Mutations in a minibinder against a BlaI/MecI/CopY family regulator

The target was a bacterial transcriptional regulator of the BlaI/MecI/CopY family.

Target sequence: MAKEEITPSEWQIMEVLWACGEPLTSSEVYKRMQGNVDMSMRMVRVLMNRLNQKDILGYTVDEHDSRVYHYYVQRSREECVKEKSRKFVDSYFSGSGTNAMAALLQSFALTDEQIKELEEILEKSKGQNAESSDKKSS

Starting binder sequence: MSDEEDKEFLKEIREFLRIARQLISAFNELIKRSPNPAKVRQQLDFMIEVFKDAFEFMIEDFEKKKKQ

Here is the predicted structure of the unmutated complex.
């Protein structure tokens, strides 16, 4: 059976649901994310619906408001992590290890700014040194 | 042959570990620069979790190939 991939933004939502361990509405997920993740209420609703379409979340309808859904987890965190790790290993051996590592990095919840900083740090660690100090004393 | 397969596997493991160390080191440096280091540390911990599983899968896959 083809497995649906959890995107980085979706993973941030799943971490809330896995940590809570009980059904949550999209509003409750949004409130728990405040201060940690910069995601709009609209985006939370969209992503939770996508996770439901992927059968990663199920839902029940609220007793008093048929527009309110209580989402519950259908896949454990351990299961999803193992799947992510397996896909990474398979990619690593079927192609370039460097490309697989780059794709893995893109699959984490990092901002474009954080990715740029990581690239800068990695570039500096590639053995940049006291450049030409023996060639110029200035 | 089995000996050459072992040497190639060890070479792959060493390269994997080298790249993993570089990424972990870069993440630790990013944490130092970050206004919210806890969030970056959570991603580092997650990446380490994935690397650990990946390493175990690599060993398991290699051992299965040797028995075939």
């Amino acid at each position: 059976m083809a497995k649906e991939e959890i995107t980085p933004s979706e993973w941030q939502i799943m971490e809330v649901l896995w940590a809570c361990g009980e059904p949550l509405t999209s509003s409750e997920v949004y409130k728990r994310m405040q201060g940690n993740v910069d995601m709009s209420m609209r985006m939370v609703r969209v992503l939770m619906n996508r996770l439901n379409q992927k059968d990663i979340l199920g839902y029940t309808v609220d007793e008093h408001d048929s527009r309110v859904y209580h989402y519950y987890v259908q896949r454990s965190r351990e299961e999803c992590v193992k799947e992510k790790s397996r896909k990474f290993v398979d990619s690593y051996f079927s192609g370039s290890g460097t490309n697989a590592m780059a794709a893995l990095l893109q699959s984490f919840a990092l901002t474009d700014e954080q990715i740029k900083e990581l690239e800068e740090i990695l570039e500096k660690s590639k053995g940049q040194n006291a450049e030409s100090s023996d060639k110029k004393s200035s | 042959m089995s000996d050459e397969e072992d040497k190639e596997f060890l070479k792959e493991i060493r390269e994997f570990l080298r790249i993993a160390r570089q990424l972990i080191s870069a993440f630790n440096e990013l944490i130092k620069r970050s206004p919210n280091p806890a969030k970056v540390r959570q991603q580092l911990d997650f990446m380490i979790e994935v690397f650990k599983d990946a390493f175990e899968f690599m060993i398991e896959d290699f051992e299965k190939k040797k028995k075939q």

Every structure described here, and every gain, loss or tie in binding, was computed rather than measured.

The first trial made A54Q in the starting binder, and the variant was predicted to bind far less tightly. A54, on the binder's second helix, had rested against target F88. The variant could not be placed reliably on the target, so its contacts were unknown, but a long polar side chain probably did not fit where a methyl group had met an aromatic ring.

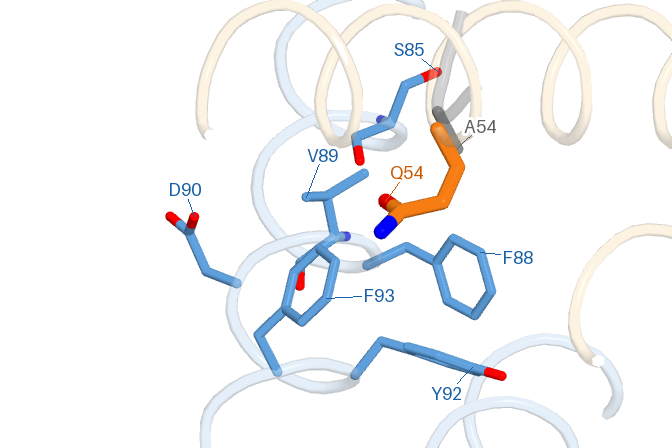
A54Q laid onto the earlier design's pose near target S85, F88 and V89, with the old side chain gray, the new one orange and target residues blue. The close-ups each come from a single predicted structure, whose polar contacts are dashed; the discussion ignores those that don't recur across predictions.

The Q22V+E29A+V50S variant was predicted to associate much less readily than the parent, the best design so far. On the binder's first helix, Q22 had grazed target L122 and E29 had leaned on target I121. V50, on the second, had sat against target K84, S85 and L104. No dependable complex emerged. Replacing that nonpolar valine with serine was a plausible cause, though the mutations were not separated.

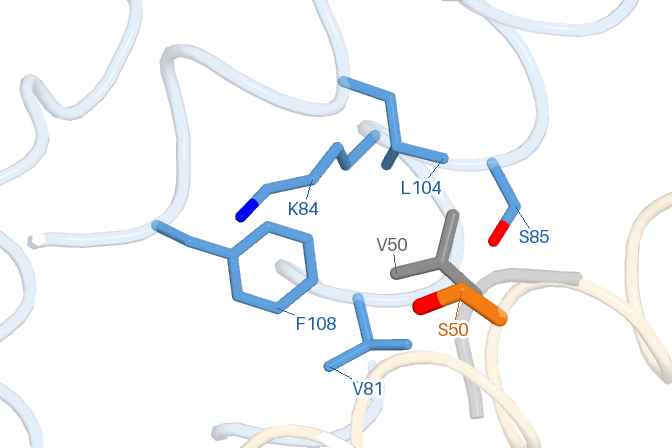
V50S beside target V81, K84, S85, L104 and F108.

E15L rendered the binder less potent in the prediction. Glutamate and leucine alike only brushed target Y92 from the first helix, so the added hydrophobicity found no real partner. Elsewhere, binder Q43 lost its packing with target A109, and binder V50 with target K84. The local contacts did not explain those losses.

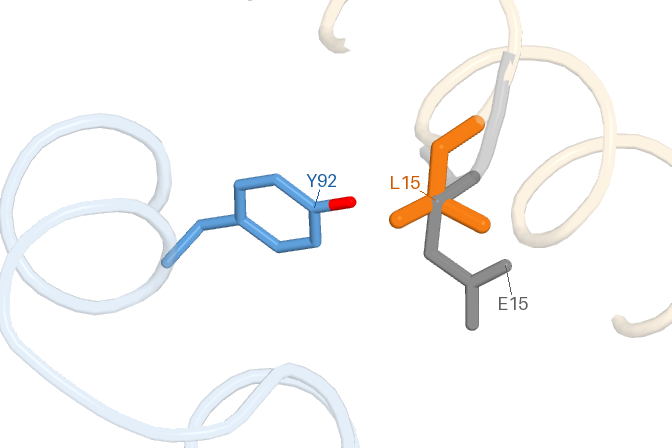
E15L near target Y92.

Introducing K39Q raised the predicted affinity. K39, early in the second helix, had lain against target N36 and hydrogen-bonded to its backbone. Glutamine instead bonded to the backbone of target A109 and to target Q114. An amide can both donate and accept hydrogen bonds, which may have suited this edge of the site. The variant became the parent.

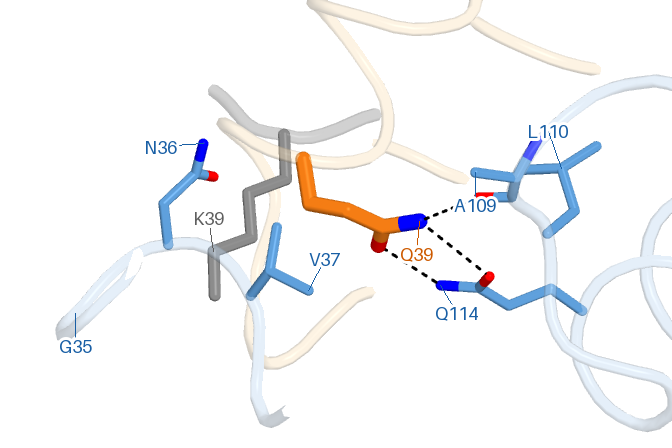
K39Q among target N36, A109, L110 and Q114.

Following F16L+F27V+L30K, the target was expected to be bound far worse than by the parent. All three positions lay on the first helix, where F16 had met target F88, Y92 and M101, F27 had met target L105, L110 and L118, and L30 had met target E117. The variant had no trustworthy placement. Shrinking both aromatics probably removed too much nonpolar surface, although the lysine could also have contributed.

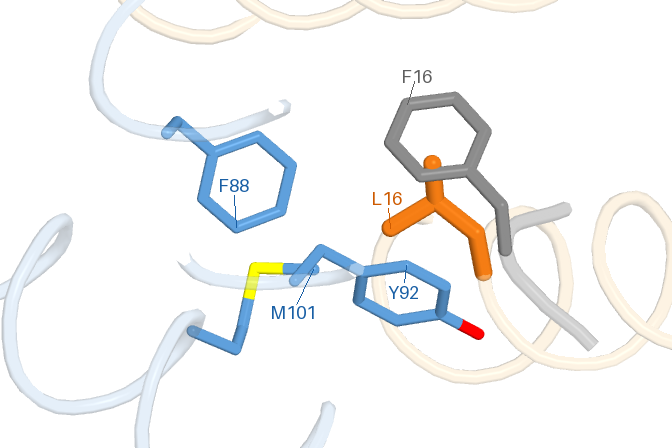
F16L beside target F88, Y92 and M101.

With F27M+F46L+D53N, the modelled binder held the target more tightly. M27 kept target L110 and L118 but lost L105. On the second helix, L46 kept target W11 and F108 but lost K84, while N53 gave up the salt bridge to target K82 and retained the hydrogen bond to target S85. Binder R33 gained contact with target E117. The shortened contacts did not explain the improvement, but showed that neither phenylalanine nor that salt bridge was essential. All three mutations were carried forward.

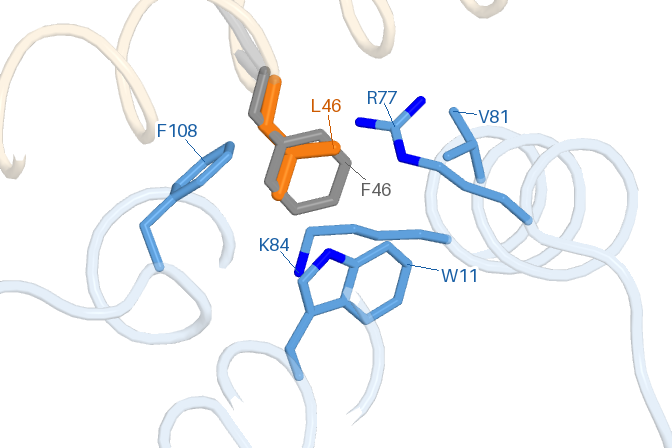
F46L among target W11, V81, K84 and F108.

The D3E variant was predicted to associate about as readily as the parent. Neither acid made a lasting target contact from the start of the first helix, so the extra methylene had little to affect. The parent was retained.

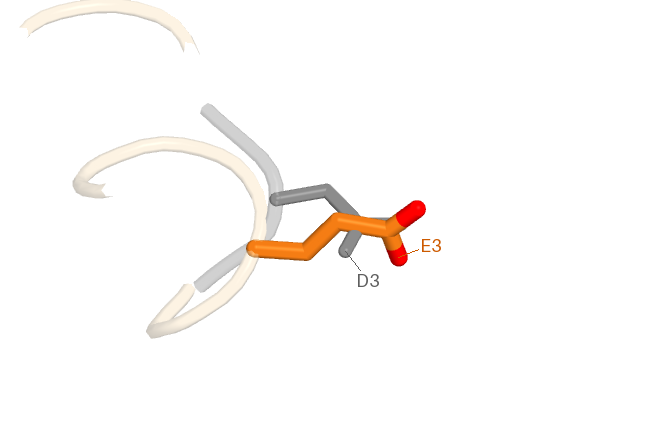
D3E, with no target residue close enough to be drawn.

E12D+Q22Y+F57A left the binder less potent, by prediction. Binder D12 still touched target F93 and added a backbone hydrogen bond with Y92, while binder Y22 settled against target N129. On the second helix, F57 had covered target K82, S85, R86 and V89, whereas alanine only skimmed the last two. Losing the ring, which could lie across valine and the aliphatic stems of the charged residues, probably outweighed the new contacts.

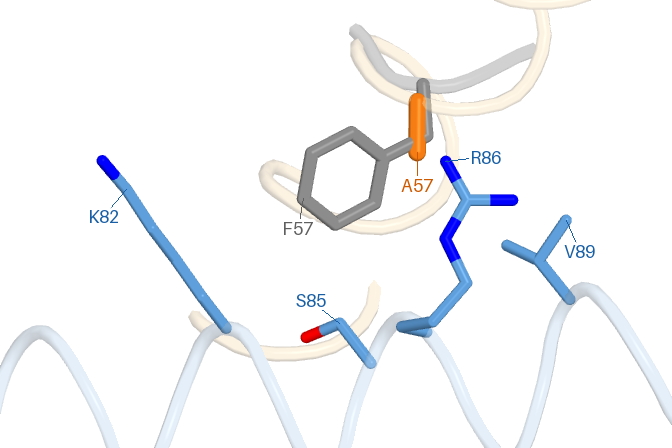
F57A beside target K82, S85, R86 and V89.

Introducing M27F kept the computed affinity about the same. The restored phenylalanine regained target L105 alongside L110 and L118, while binder R33 lost target E117. This leucine patch seemed to accept either large hydrophobic residue, suggesting that the earlier gain owed more to F46L or D53N. Methionine stayed in the parent.

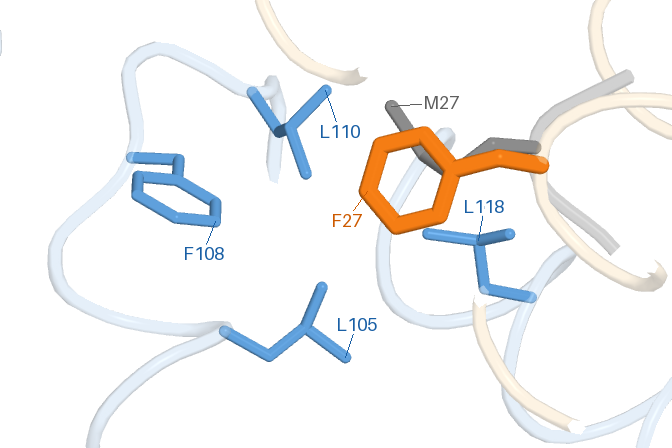
M27F among target L105, F108, L110 and L118.

Following I19M+M27F+A54S, the target was expected to be bound about as well as by the parent. Binder M19, on the first helix, added target Y92 to the existing M101 contact, and binder F27 again reached target L105. Binder S54 still rested against target F88. Since serine was tolerated where glutamine had not been, size probably mattered more than polarity at position 54. None of these mutations was kept.

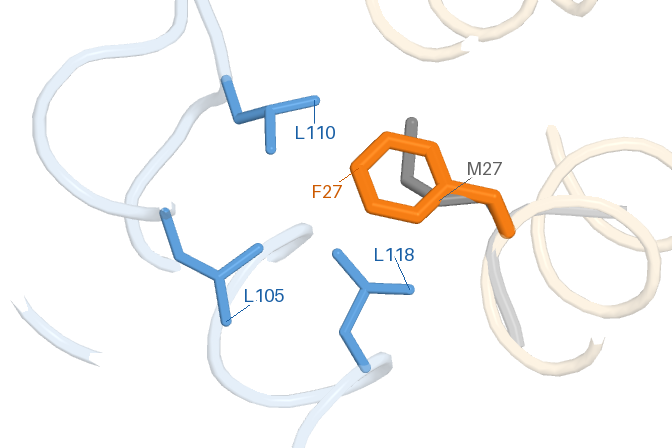
M27F beside target L105, L110 and L118.

With E12Q, the binder appeared just about as tightly bound in the model. Both side chains lay against target F93, so the charge seemed unimportant there. Binder F16 gained a backbone hydrogen bond with target Y92 without evident benefit, and the parent stood.

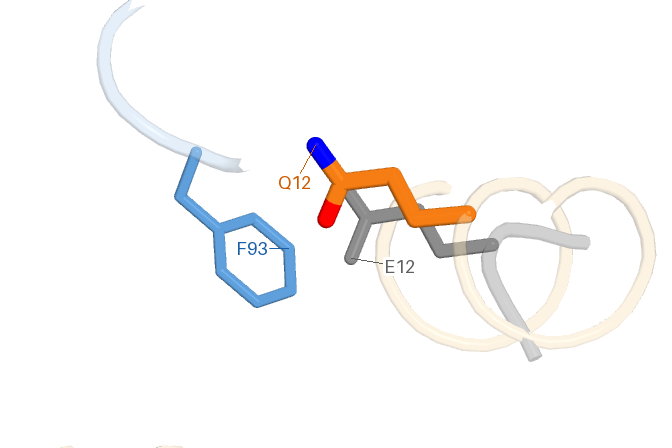
E12Q next to target F93.

The N53Q+A54L variant was predicted to associate far less readily. Binder Q53 touched target K82 and S85 but lost the hydrogen bond to S85. Binder L54 reached target S85 and V89 as well as F88, yet binder F16 came away from target F88 and M101, and binder V50 from target L104. The leucine may have propped the surfaces apart, consistent with A54Q, although N53Q could have shared the blame.

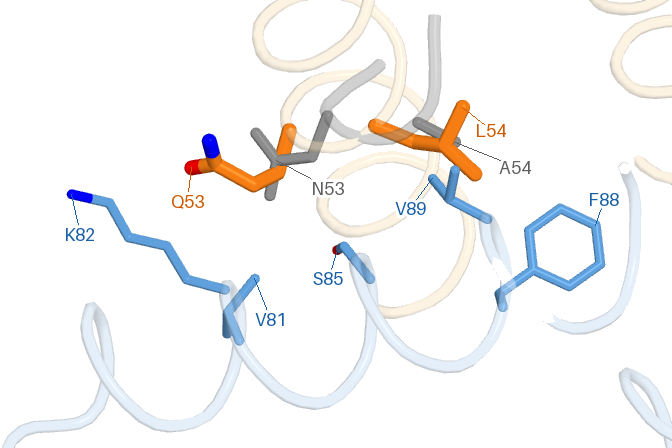
N53Q+A54L near target K82, S85, F88 and V89.

M27F+L46R+E49S rendered the binder much less potent in the calculation. Binder R46 stayed against target W11 and F108 and formed a salt bridge with target E15, while binder S49 lost the glutamate's bridge to target R77. M27F had been neutral alone, which pointed to the other two mutations. The new bridge apparently could not compensate for placing a charge against aromatic residues, losing the R77 pairing, or both.

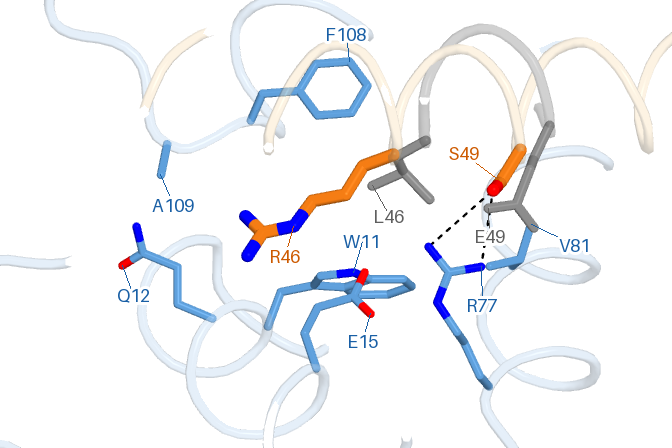
L46R+E49S near target W11, E15, R77 and F108.

Introducing M1S+L30H raised the predicted affinity. Binder residue 1 made no persistent target contact in either form. L30 had simply touched target E117, whereas histidine hydrogen-bonded to it and also lay against target Q114. Along the same helix, binder I19 and Q22 engaged target S125 and binder L23 reached target L118, while binder A26, E29 and R33 lost packing. Matching a polar ring to polar neighbours was the likelier source of the gain, though it was not tested alone. This variant became the parent.

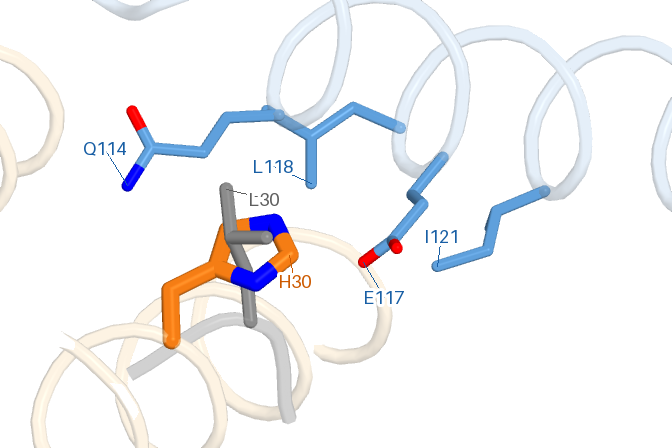
L30H beside target Q114, E117, L118 and I121.

Following L23T+Q43F, the target was expected to be bound far worse. Binder L23 had nestled against target L118, I121 and L122, where the smaller, more polar threonine made only glancing contact. Binder F43, on the second helix, still met target A109 and L110 but could not supply glutamine's hydrogen bond to the A109 backbone. The binder shifted and lost its contacts with target S125. Either mutation could have dislodged it.

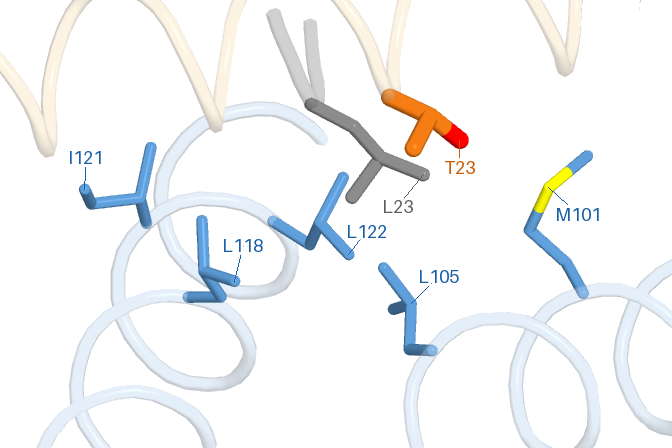
L23T among target M101, L105, L118, I121 and L122.

With L46I+E49D, modelled binding was about as tight as the parent's. Binder I46 kept target W11 and F108 and also touched target E15, and binder D49 preserved the salt bridge to target R77. Unlike L46R+E49S, this pair conserved the chemistry of both positions, which probably explained its tolerance. It was not carried forward.

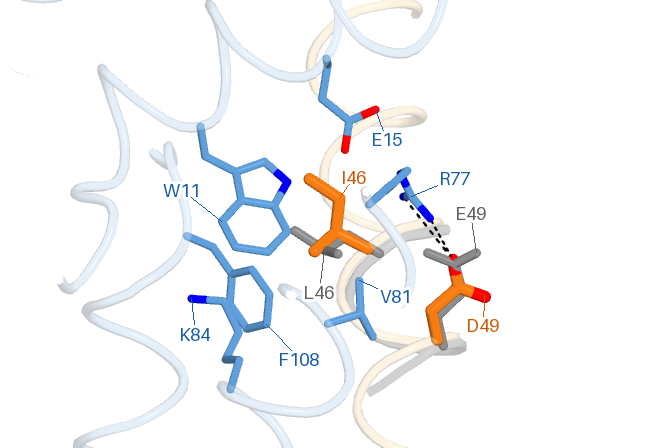
L46I+E49D near target W11, E15, R77 and F108.

The L23A+A26E variant was predicted to associate far less readily. Binder A23 only grazed target L118, while E26, a turn further along, brought an acid against target I121. The binder again shifted, losing its S125 contacts and the packing of its F16 with target M101. Both trials that shrank L23 had displaced the binder, suggesting an anchoring role, though each included another mutation.

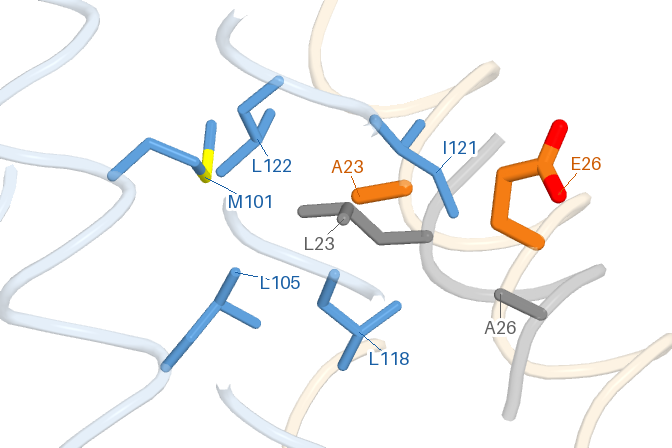
L23A+A26E beside target L118, I121 and L122.

F16W+V50I made the binder less potent, as modelled. Binder W16 kept target F88 and Y92 but lost M101, as did binder I19, and binder H30 traded its hydrogen bond to target E117 for one to the Q114 backbone. Binder I50 retained valine's partners, target K84, S85, L104 and F108. Extra bulk probably disturbed a close fit, but which mutation did so was unresolved.

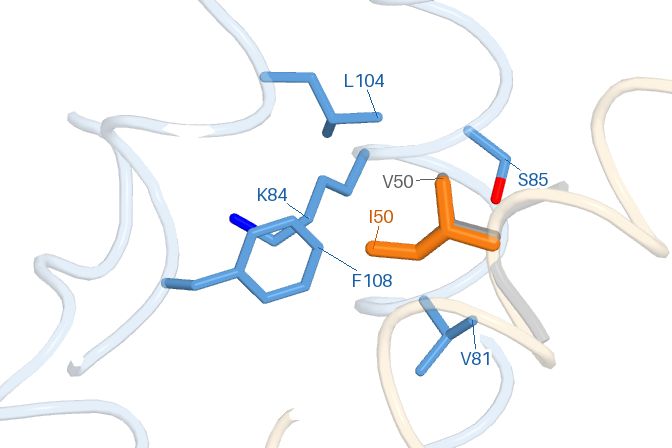
V50I among target K84, S85, L104 and F108.

Introducing M58Q kept the predicted affinity about level. On the second helix, methionine had touched target V89, Y92 and F93, and glutamine kept only F93. Binder F16 gained target F93 and binder V50 gained target F88, perhaps offsetting this and other losses. The parent was retained.

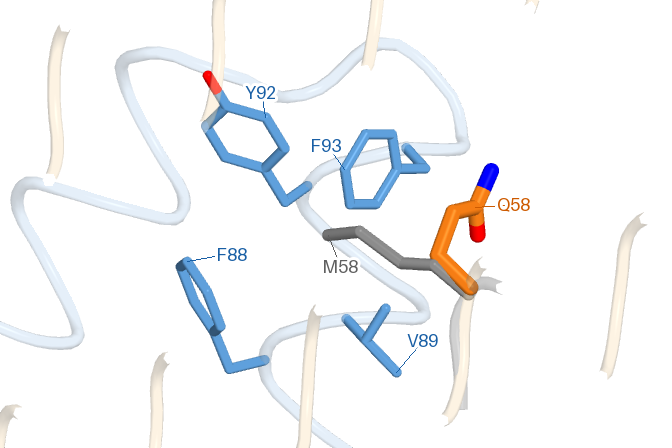
M58Q near target V89, Y92 and F93.

The best design overall therefore carried M1S+F27M+L30H+K39Q+F46L+D53N. It was predicted to bind far better than the starting binder, with a confidently modelled interface.

Final binder sequence: SSDEEDKEFLKEIREFLRIARQLISAMNEHIKRSPNPAQVRQQLDLMIEVFKNAFEFMIEDFEKKKKQ

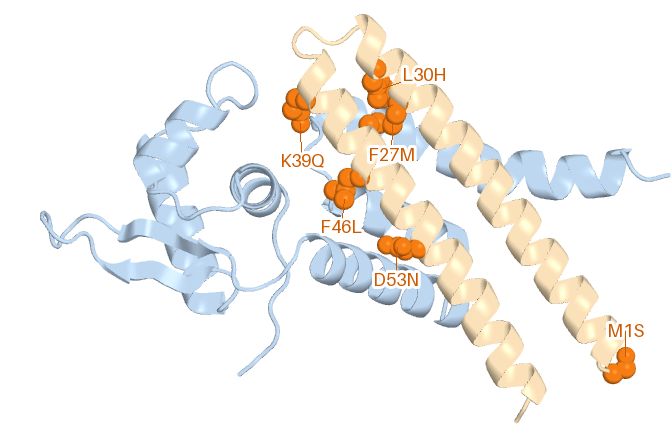
The whole final complex, with the target pale blue, the binder pale orange and side chains that differ from the start as orange spheres.

The predictions favored a closely fitted hydrophobic face spanning both binder helices. On the first, that meant F16 against target F88, Y92 and M101, L23 against target L118, I121 and L122, and methionine or phenylalanine at 27 against target L110 and L118. On the second, it meant leucine or isoleucine at 46 against target W11 and F108, V50 against target L104, a small residue at 54 facing target F88, and F57 across target R86 and V89.

Around that face, the predictions favored polar residues with specific partners: histidine at binder position 30 for target E117, glutamines at 39 and 43 for the target A109 backbone, and an acid at 49 for target R77. Binder positions 3, 12 and 58 tolerated the polar replacements tried. The changes to avoid were enlarging 54 beyond serine, putting leucine at 15 and, on the weaker evidence of combined mutations, shrinking 16, 23, 50 or 57, enlarging 16 and 50 together, or placing charges at 26 or 46.